Designing a minibinder against an FMN-dependent NADH:quinone oxidoreductase

The chemical problem at this site is that exposed hydrophobic side chains sit among charged and polar ones, spread over helices, strands and loops. A binder has to cover the greasy surface while leaving the polar groups with either a partner or access to water. The target is an FMN-dependent NADH:quinone oxidoreductase from Gammaproteobacteria, and the binder is an 88-residue miniprotein. All structures and binding effects described here are computational estimates that have not been checked by experiment.

Target sequence: MMKVWHIDSSSRNEQSHSRRITQQFIDSLSKKTAVESNPLNVAAGLPFLTDAMIGSYFTPDEQRTAEQKSVISVSNDIVTSAKDADVWVIGVPIYNFSMPASFKAFIDLLCRSKETFTYTETGPVGLLENKQVFVVVASGGTEIGSDVDFLTPWLKHCLGFIGVENVHFIHADKYSPEKEEAIAQQIETMTNSLVAD

Starting binder sequence: GSLYGYSAKNYEGVEISDEDMAPVKYAKKLFDNDKYISDEDRRMGQKLLKNFFDAYDDAEAKKTKSSRGIAAVAYLDLVVYFERVFGP

Predicted structure:
């Protein structure tokens, strides 16, 4: 049983390249092993990080007020999903050279003191281990990996900060039948590698 | 008063652990030594650090629910401000 966190963030529910390709990845994996998929639609909206949430993160759970527990409940669900999954499959389109605002909100709620990273007296350290993360980056106009792609390096850095170092990008740009076949082959290679051993 | 509106009465059960002190020690290093923050942020951070250590020492001496609540509020003000200035 492989636990998969399936995260989509495209503002388009229909006709989204990133949503189609993340589903293609999960379908490929499901043909090779038992999969328990946990979907998260980031585009449905998430609360923005506030000072009240930060204070609640630093309050021990047994001492949190009812209000503090309420304001962090969405972040708690995100953190629980992050920890429970073996594999993350993330779909994210480039909007205005970087991430959708909803995806930034998601990352802000995921980066959680005492849960996904912690402070030592010499600085922060990531707490997540043993995650395999696959990111489908979609772009209609921005060349993924170029100097004007401000999404890919930022996301790799954020995931590294919380301890996720096995991050693999699928570039969903420059669409053609040849590109679609290349993406399909890349998915097969990745899902074969996941079930090896 | 609390910078972020915390009430000491709500936090009288909080005891600040060694693990809780790690971000305080890191915050002190940065507020004292970081070269890029404004003078205003440095002064405020140093004030919040002093308020915390004074309240923490008082709570360790008195061991009352009231003094622990005051120390917890000083802790929360410090760490929220620290995250605002230096957080990821």
């Amino acid at each position: 049983m492989m636990k998969v966190w399936h995260i989509d963030s495209s503002s388009r529910n229909e006709q989204s390249h990133s949503r189609r390709i993340t589903q293609q990845f999960i379908d490929s994996l499901s043909k090779k092993t038992a999969v328990e998929s946990n979907p998260l639609n980031v585009a449905a909206g998430l609360p923005f990080l506030t000072d009240a949430m930060i204070g609640s993160y630093f309050t021990p759970d047994e001492q949190r007020t009812a209000e503090q527990k309420s304001v962090i409940s969405v972040s708690n669900d995100i953190v629980t999903s992050a920890k429970d999954a073996d594999v993350w499959v993330i779909g994210v389109p480039i909007y205005n050279f970087s991430m959708p605002a909803s995806f930034k909100a998601f990352i802000d709620l995921l980066c959680r003191s005492k849960e996904t990273f912690t402070y030592t007296e010499t600085g922060p350290v990531g707490l997540l281990e043993n995650k395999q993360v696959f990111v489908v980056v979609a772009s209609g106009g921005t060349e993924i990996g170029s100097d004007v792609d401000f999404l890919t390096p930022w996301l790799k850095h954020c995931l590294g900060f919380i301890g996720v170092e096995n991050v693999h990008f699928i570039h969903a740009d420059k669409y053609s039948p040849e590109k679609e076949e290349a993406i399909a082959q890349q998915i097969e290679t990745m899902t074969n590698s996941l079930v090896a051993d | 008063g609390s910078l972020y509106g915390y009430s000491a009465k709500n936090y009288e059960g909080v005891e600040i652990s060694d693990e809780d002190m790690a971000p305080v020690k890191y915050a002190k290093k940065l507020f004292d030594n970081d070269k890029y923050i404004s003078d205003e942020d440095r002064r405020m951070g140093q004030k919040l650090l002093k308020n915390f250590f004074d309240a923490y020492d008082d709570a360790e001496a008195k061991k009352t629910k009231s003094s622990r609540g005051i120390a917890a509020v000083a802790y929360l003000d410090l760490v929220v401000y620290f995250e605002r200035v230096f957080g990821p």

In the starting model, the binder's third helix lies across target Ile54, Gly55 and Phe58, its first helix meets the target stretch from Tyr119 to Pro124, and its N-terminal loop reaches target Asp51, Gln63 and Gln68. Mutations always refer to the binder. Each variant is built on the current lead, initially the starting design, and compared with it.

The first variant is p.Val14Ile, at a loop residue resting against target Gln63. The mutation is computed to be neutral, so the lead stays. Isoleucine keeps that contact and also reaches target Pro60, but the extra methyl group apparently buries too little to matter.

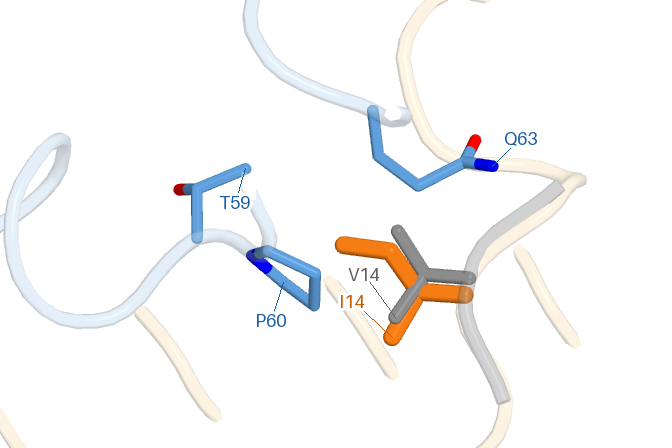
Binder p.Val14Ile near target Thr59, Pro60 and Gln63, with the old side chain gray, the new one orange and target residues blue. The close-ups each come from a single predicted structure, whose polar contacts are dashed; the text counts only contacts that most of the models share.

In the third helix, p.Val79Leu replaces a valine that leans on target Phe58. This is computed to make essentially no difference and is not kept. Leucine meets the same ring while binder Pro23 loses touch with it, so one nonpolar contact may simply be traded for another.

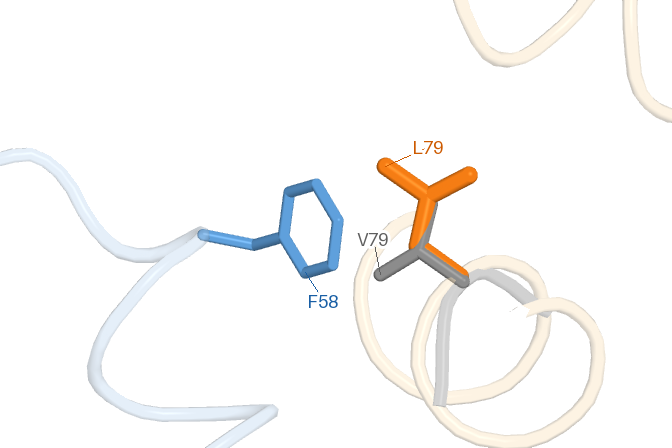
Binder p.Val79Leu beside target Phe58.

Next is p.Lys25Gln/p.Glu83Ala. Lys25, in the first helix, forms a salt bridge with target Glu121; Glu83, in the third, lies against target Ile54, Phe58 and Tyr119 and hydrogen bonds to that tyrosine. The pair is computed to be unfavorable and is dropped. Gln25 still touches Glu121 but cannot pair charges, and Ala83 only grazes Ile54. Either loss could be responsible, and a new salt bridge from binder Arg84 to target Asp51 evidently does not compensate.

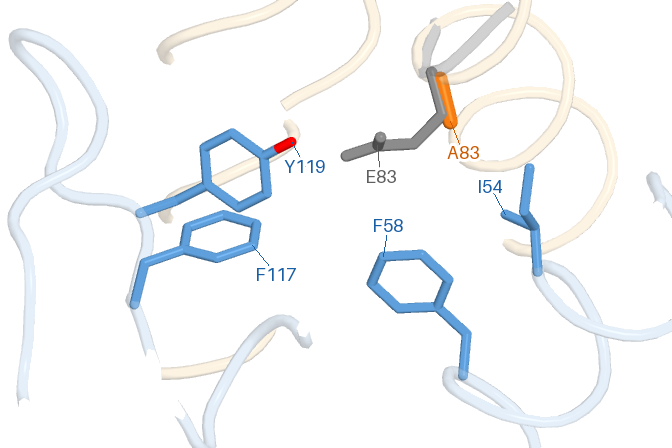
Binder p.Glu83Ala with target Ile54, Phe58, Phe117 and Tyr119.

The mutation p.Tyr6Phe removes the hydroxyl from a loop tyrosine that brushes target Asp51, Gly55 and Gln68. The result is computed to be unfavorable, leaving the lead unchanged. Phe6 retains only a faint contact with Gly55, and binder Tyr11 parts from target Thr65. The hydroxyl may help seat this loop against its polar surroundings.

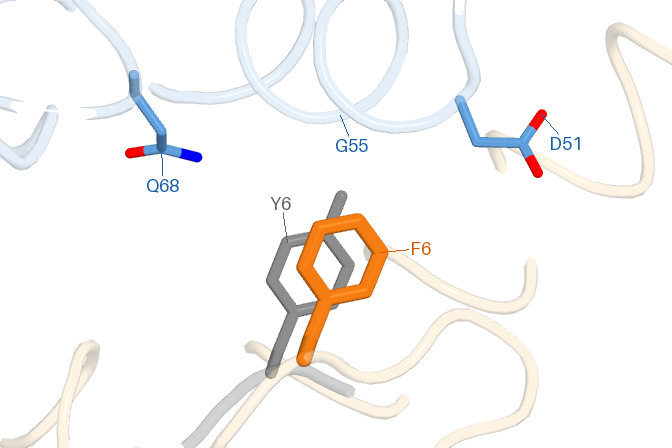
Binder p.Tyr6Phe with target Asp51, Gly55 and Gln68.

With p.Tyr6Ser/p.Val80Phe, the same tyrosine changes along with a third-helix valine that sits against target Asp51 and Ile54. This combination is computed to be strongly unfavorable and is discarded. Ser6 has no lasting target contact, while Phe80 covers target Ile54, Gly55 and Phe58. Binder Arg84 pairs with target Asp51, but binder Tyr4 leaves that aspartate and binder Tyr11 loses target Thr65 and its hydrogen bond to Gln68. The loop seems to be dislodged, whether by the missing ring, the added one or both.

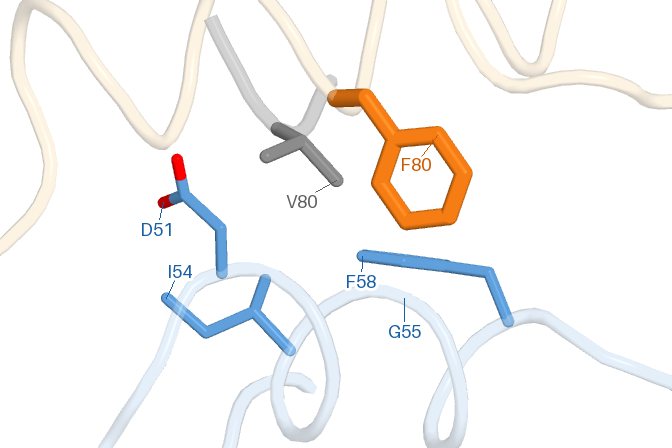
Binder p.Val80Phe with target Asp51, Ile54, Gly55 and Phe58.

Both mutations in p.Ala72Phe/p.Val79Ile fall in the third helix, where Ala72 makes no consistent target contact and Val79 touches target Phe58. Together they are computed to be favorable, and this variant becomes the current lead. Phe72 reaches target Thr59 and Pro60, and Ile79 stays on Phe58, although binder Tyr11 loses target Thr65 and binder Pro23 loses Phe58. An aromatic ring against proline is a plausible source of the gain, but neither mutation is tested alone.

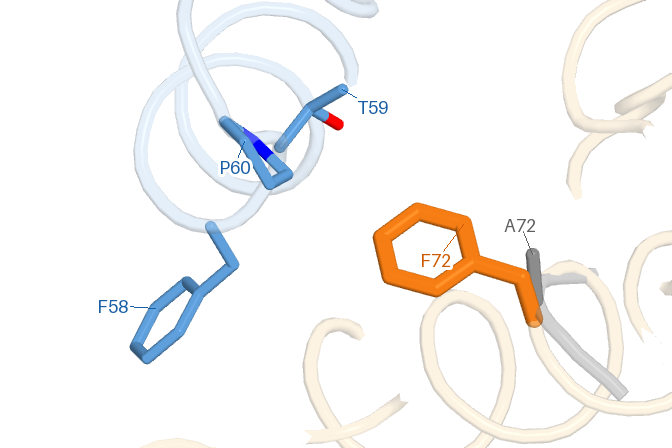
Binder p.Ala72Phe with target Phe58, Thr59 and Pro60.

Then comes p.Lys25Arg/p.Leu76Val, altering the lysine paired with target Glu121 and a third-helix leucine lying over target Gly55 and Phe58. The outcome is computed to be strongly unfavorable, and the lead is retained. Arg25 preserves the salt bridge, whereas Val76 just skims Gly55 and no longer meets Phe58. Glycine has no side chain to meet a partner halfway, so the shorter valine is the likelier culprit, though the pairing leaves that unproven.

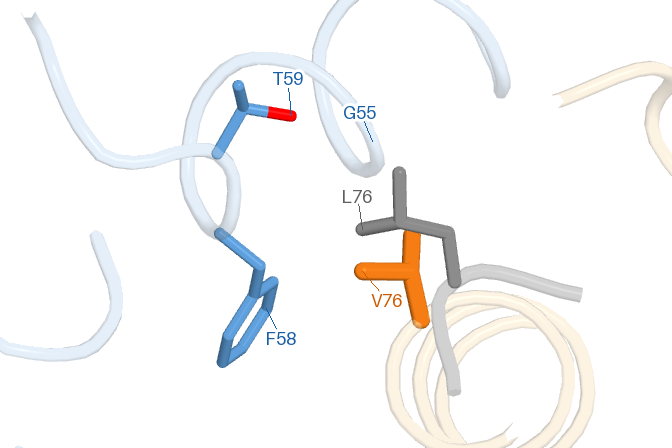
Binder p.Leu76Val with target Gly55, Phe58 and Thr59.

The single mutation p.Glu83Tyr replaces the glutamate that contacts target Ile54 and Phe58 and hydrogen bonds to target Tyr119. It is computed to be favorable and joins the lead. Tyr83 keeps Ile54 and Phe58 but gives up Tyr119, hydrogen bond included. A ring probably suits these hydrophobic neighbors better than a carboxylate, which is costly to strip of water. That also fits the earlier alanine, which removed the charge but covered almost nothing.

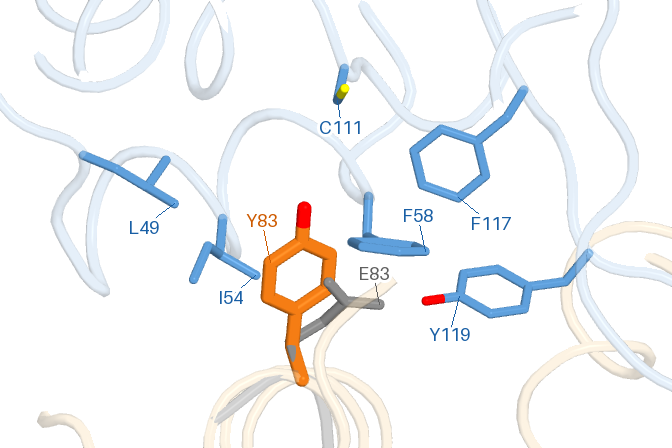
Binder p.Glu83Tyr among target Leu49, Ile54, Phe58, Cys111, Phe117 and Tyr119.

In p.Tyr6His/p.Gly87Leu, the loop tyrosine near target Asp51, Gly55 and Gln68 changes together with a C-terminal glycine that grazes target Tyr119. The variant is computed to be strongly unfavorable and is set aside. Neither new residue holds a target contact, and binder Asn10 loses its contact with target Thr65. Histidine may be too short to stand in for tyrosine, and leucine may restrict a backbone that needs glycine's freedom; the two effects cannot be separated here.

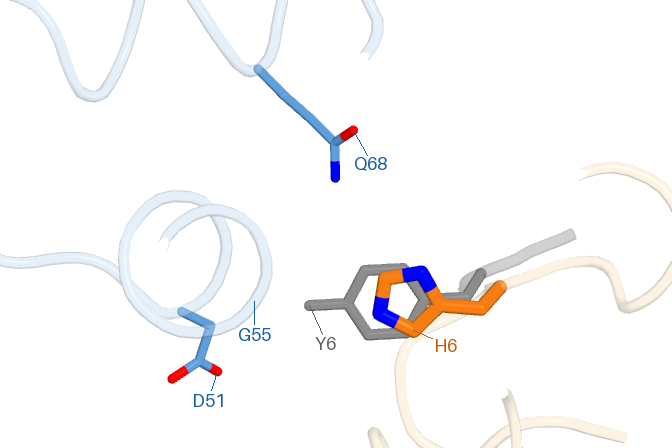
Binder p.Tyr6His with target Asp51, Gly55 and Gln68.

For p.Tyr11Phe/p.Val80Asp, the original residues are a loop tyrosine that touches target Thr59 and hydrogen bonds to Gln68, and the valine against target Asp51 and Ile54. The effect is computed to be strongly unfavorable, so neither is adopted. Phe11 meets target Thr59 and Gln63 without the hydrogen bond, and Asp80 touches only target Phe58. Binder Tyr4, Asn10 and Pro23 lose target Asp51, Thr65 and Tyr119, respectively. Both the missing hydroxyl and an acid introduced near Asp51 could contribute.

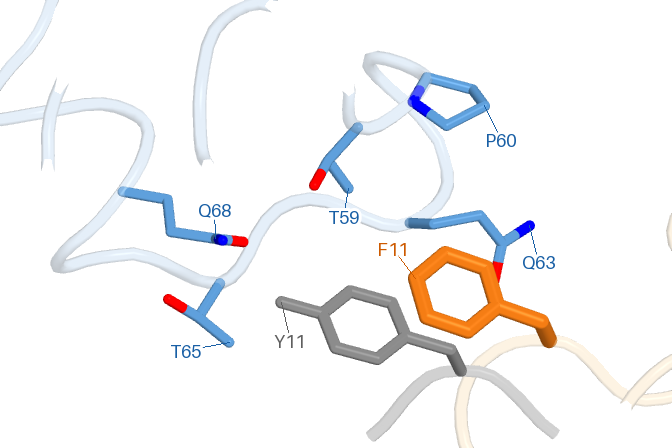
Binder p.Tyr11Phe with target Thr59, Pro60, Gln63, Thr65 and Gln68.

In the first helix, p.Pro23Trp replaces a proline resting on target Tyr119. This is computed to be strongly unfavorable, and proline stays. Tryptophan finds no partner beyond that tyrosine, and although binder Glu19 gains a hydrogen bond to target Thr118, binder Val80 separates from target Ile54. The bulky ring may shift the binder's seating, or proline may be needed to shape the start of the helix.

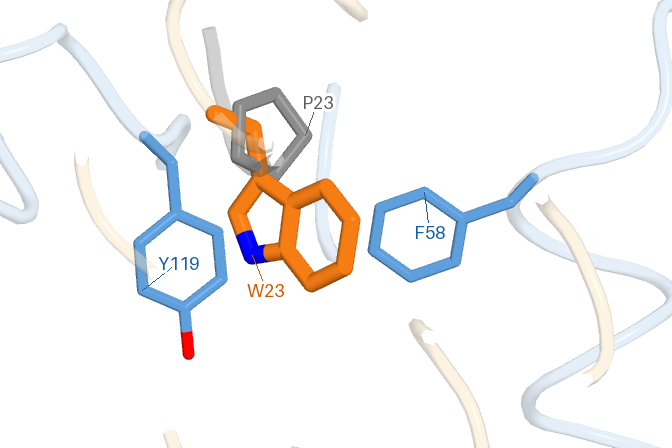
Binder p.Pro23Trp with target Phe58 and Tyr119.

The mutation p.Val14Ala shortens the loop residue next to target Gln63. It is computed to be neutral and is not carried forward. Alanine still reaches Gln63, and binder Glu19 settles against target Lys114. Together with the isoleucine result, this suggests that size matters little here among small aliphatic residues.

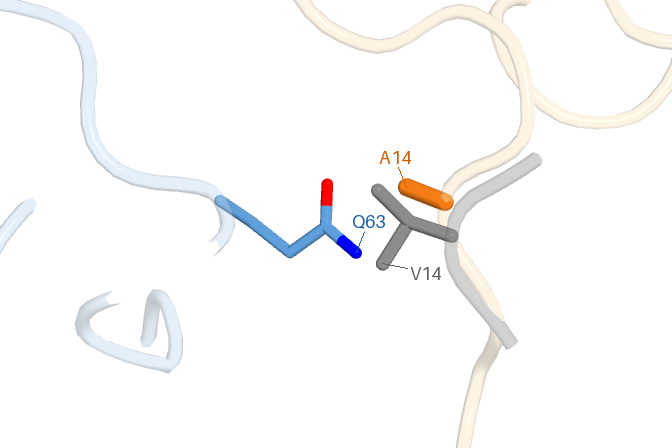
Binder p.Val14Ala beside target Gln63.

The variant p.Tyr4Phe/p.Phe72Ala changes a loop tyrosine lying against target Asp51 and the phenylalanine covering target Thr59 and Pro60. It is computed to be unfavorable, and the lead stands. Phe4 maintains its contact, but Ala72 falls short of the target and binder Asn10 loses target Thr65. This supports a role for the ring at position 72, although the lost Tyr4 hydroxyl could share the cost.

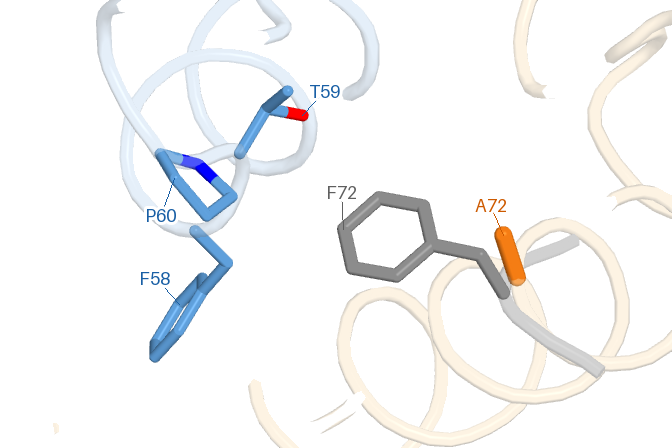
Binder p.Phe72Ala with target Phe58, Thr59 and Pro60.

With p.Tyr26Thr, the residue replaced is a first-helix tyrosine spanning target Tyr119, Glu121, Thr122, Gly123 and Pro124. The mutation is computed to be strongly unfavorable and is rejected. Threonine keeps only Tyr119, which binder Ala22 now also touches. A broad, flat ring can lie along the target's turn in a way that a short, branched side chain presumably cannot.

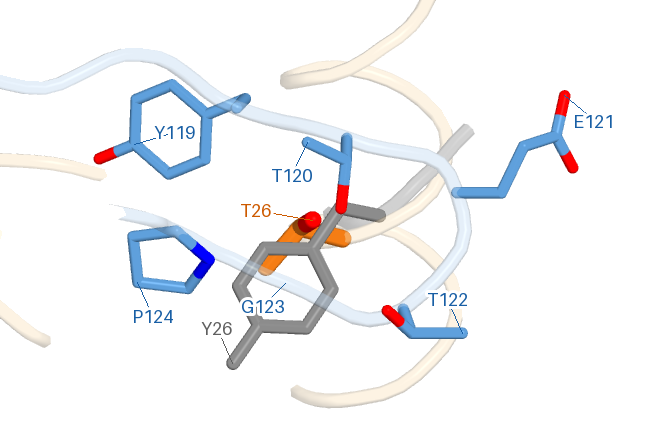
Binder p.Tyr26Thr beside the target segment from Tyr119 to Pro124.

At p.Glu19Phe, a loop glutamate with only glancing contacts to target Lys114 and Thr118 becomes aromatic. The change is computed to be favorable, giving a new lead. Phe19 itself has no persistent target contact, but binder Gly13 regains a backbone hydrogen bond to target Gln63 and binder Asp18 meets target Pro60. The benefit may come indirectly from the loop's conformation; the contacts do not establish the cause.

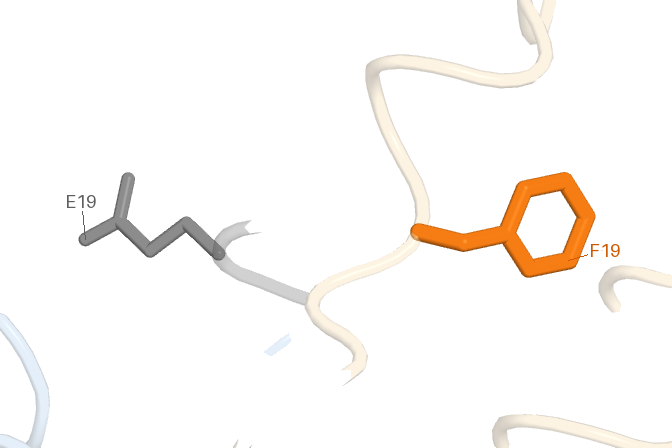
Binder p.Glu19Phe, with the old binder overlaid on the new pose and no target residue close enough to draw.

In p.Ala22Asp, an acid replaces a first-helix alanine touching target Tyr119 and Thr120. This is computed to be about neutral, so alanine remains. Asp22 keeps Thr120, loses Tyr119 and sits near the like charge of target Glu121, while binder Asp18 gains a hydrogen bond to target Gln63. These effects may roughly cancel.

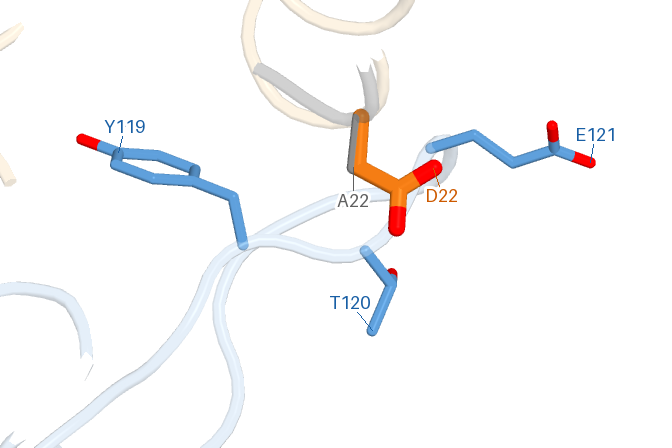
Binder p.Ala22Asp with target Tyr119, Thr120 and Glu121.

The best design overall is therefore p.Glu19Phe/p.Ala72Phe/p.Val79Ile/p.Glu83Tyr. It is computed to be far more favorable than the start, with a confidently predicted interface.

Final binder sequence: GSLYGYSAKNYEGVEISDFDMAPVKYAKKLFDNDKYISDEDRRMGQKLLKNFFDAYDDAEAKKTKSSRGIAFVAYLDLIVYFYRVFGP

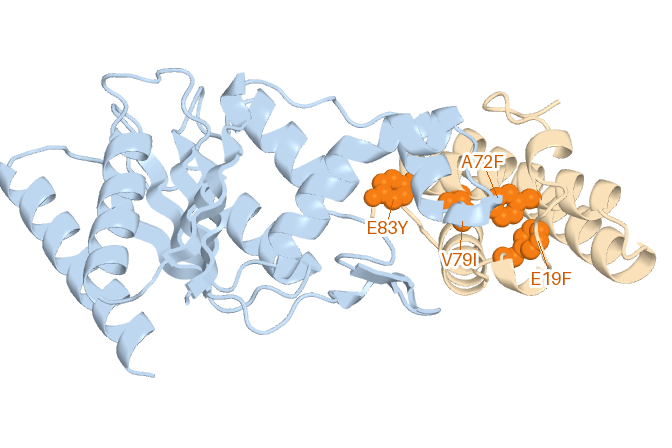
The final complex, with the target pale blue, the binder pale orange and side chains that differ from the start as orange spheres.

For this target, the predictions favor a well-filled nonpolar face on the binder's third helix: Phe72 over target Thr59 and Pro60, Leu76 reaching target Gly55 and Phe58, an aliphatic residue at 79, compact Val80 by target Ile54, and aromatic Tyr83 against target Ile54 and Phe58. The first helix does best with Pro23 on target Tyr119 and the broad Tyr26 ring along the adjoining turn. Around these, the models favor keeping binder Tyr6, the hydrogen bond from binder Tyr11 to target Gln68, and a positive charge at 25 facing target Glu121. Phe19 is also preferred, for unclear reasons, while positions 14 and 22 tolerate the changes tried.

The predictions argue against shrinking binder residues 26, 72, 76 or 83, placing tryptophan at 23, putting a ring or an acid at 80, or removing the hydroxyls of Tyr6 and Tyr11. The evidence for positions 11, 25, 72, 76 and 80, and for shrinking 83, comes from paired mutations and is less certain than that for Tyr6, Phe19, Pro23, Tyr26 and Tyr83.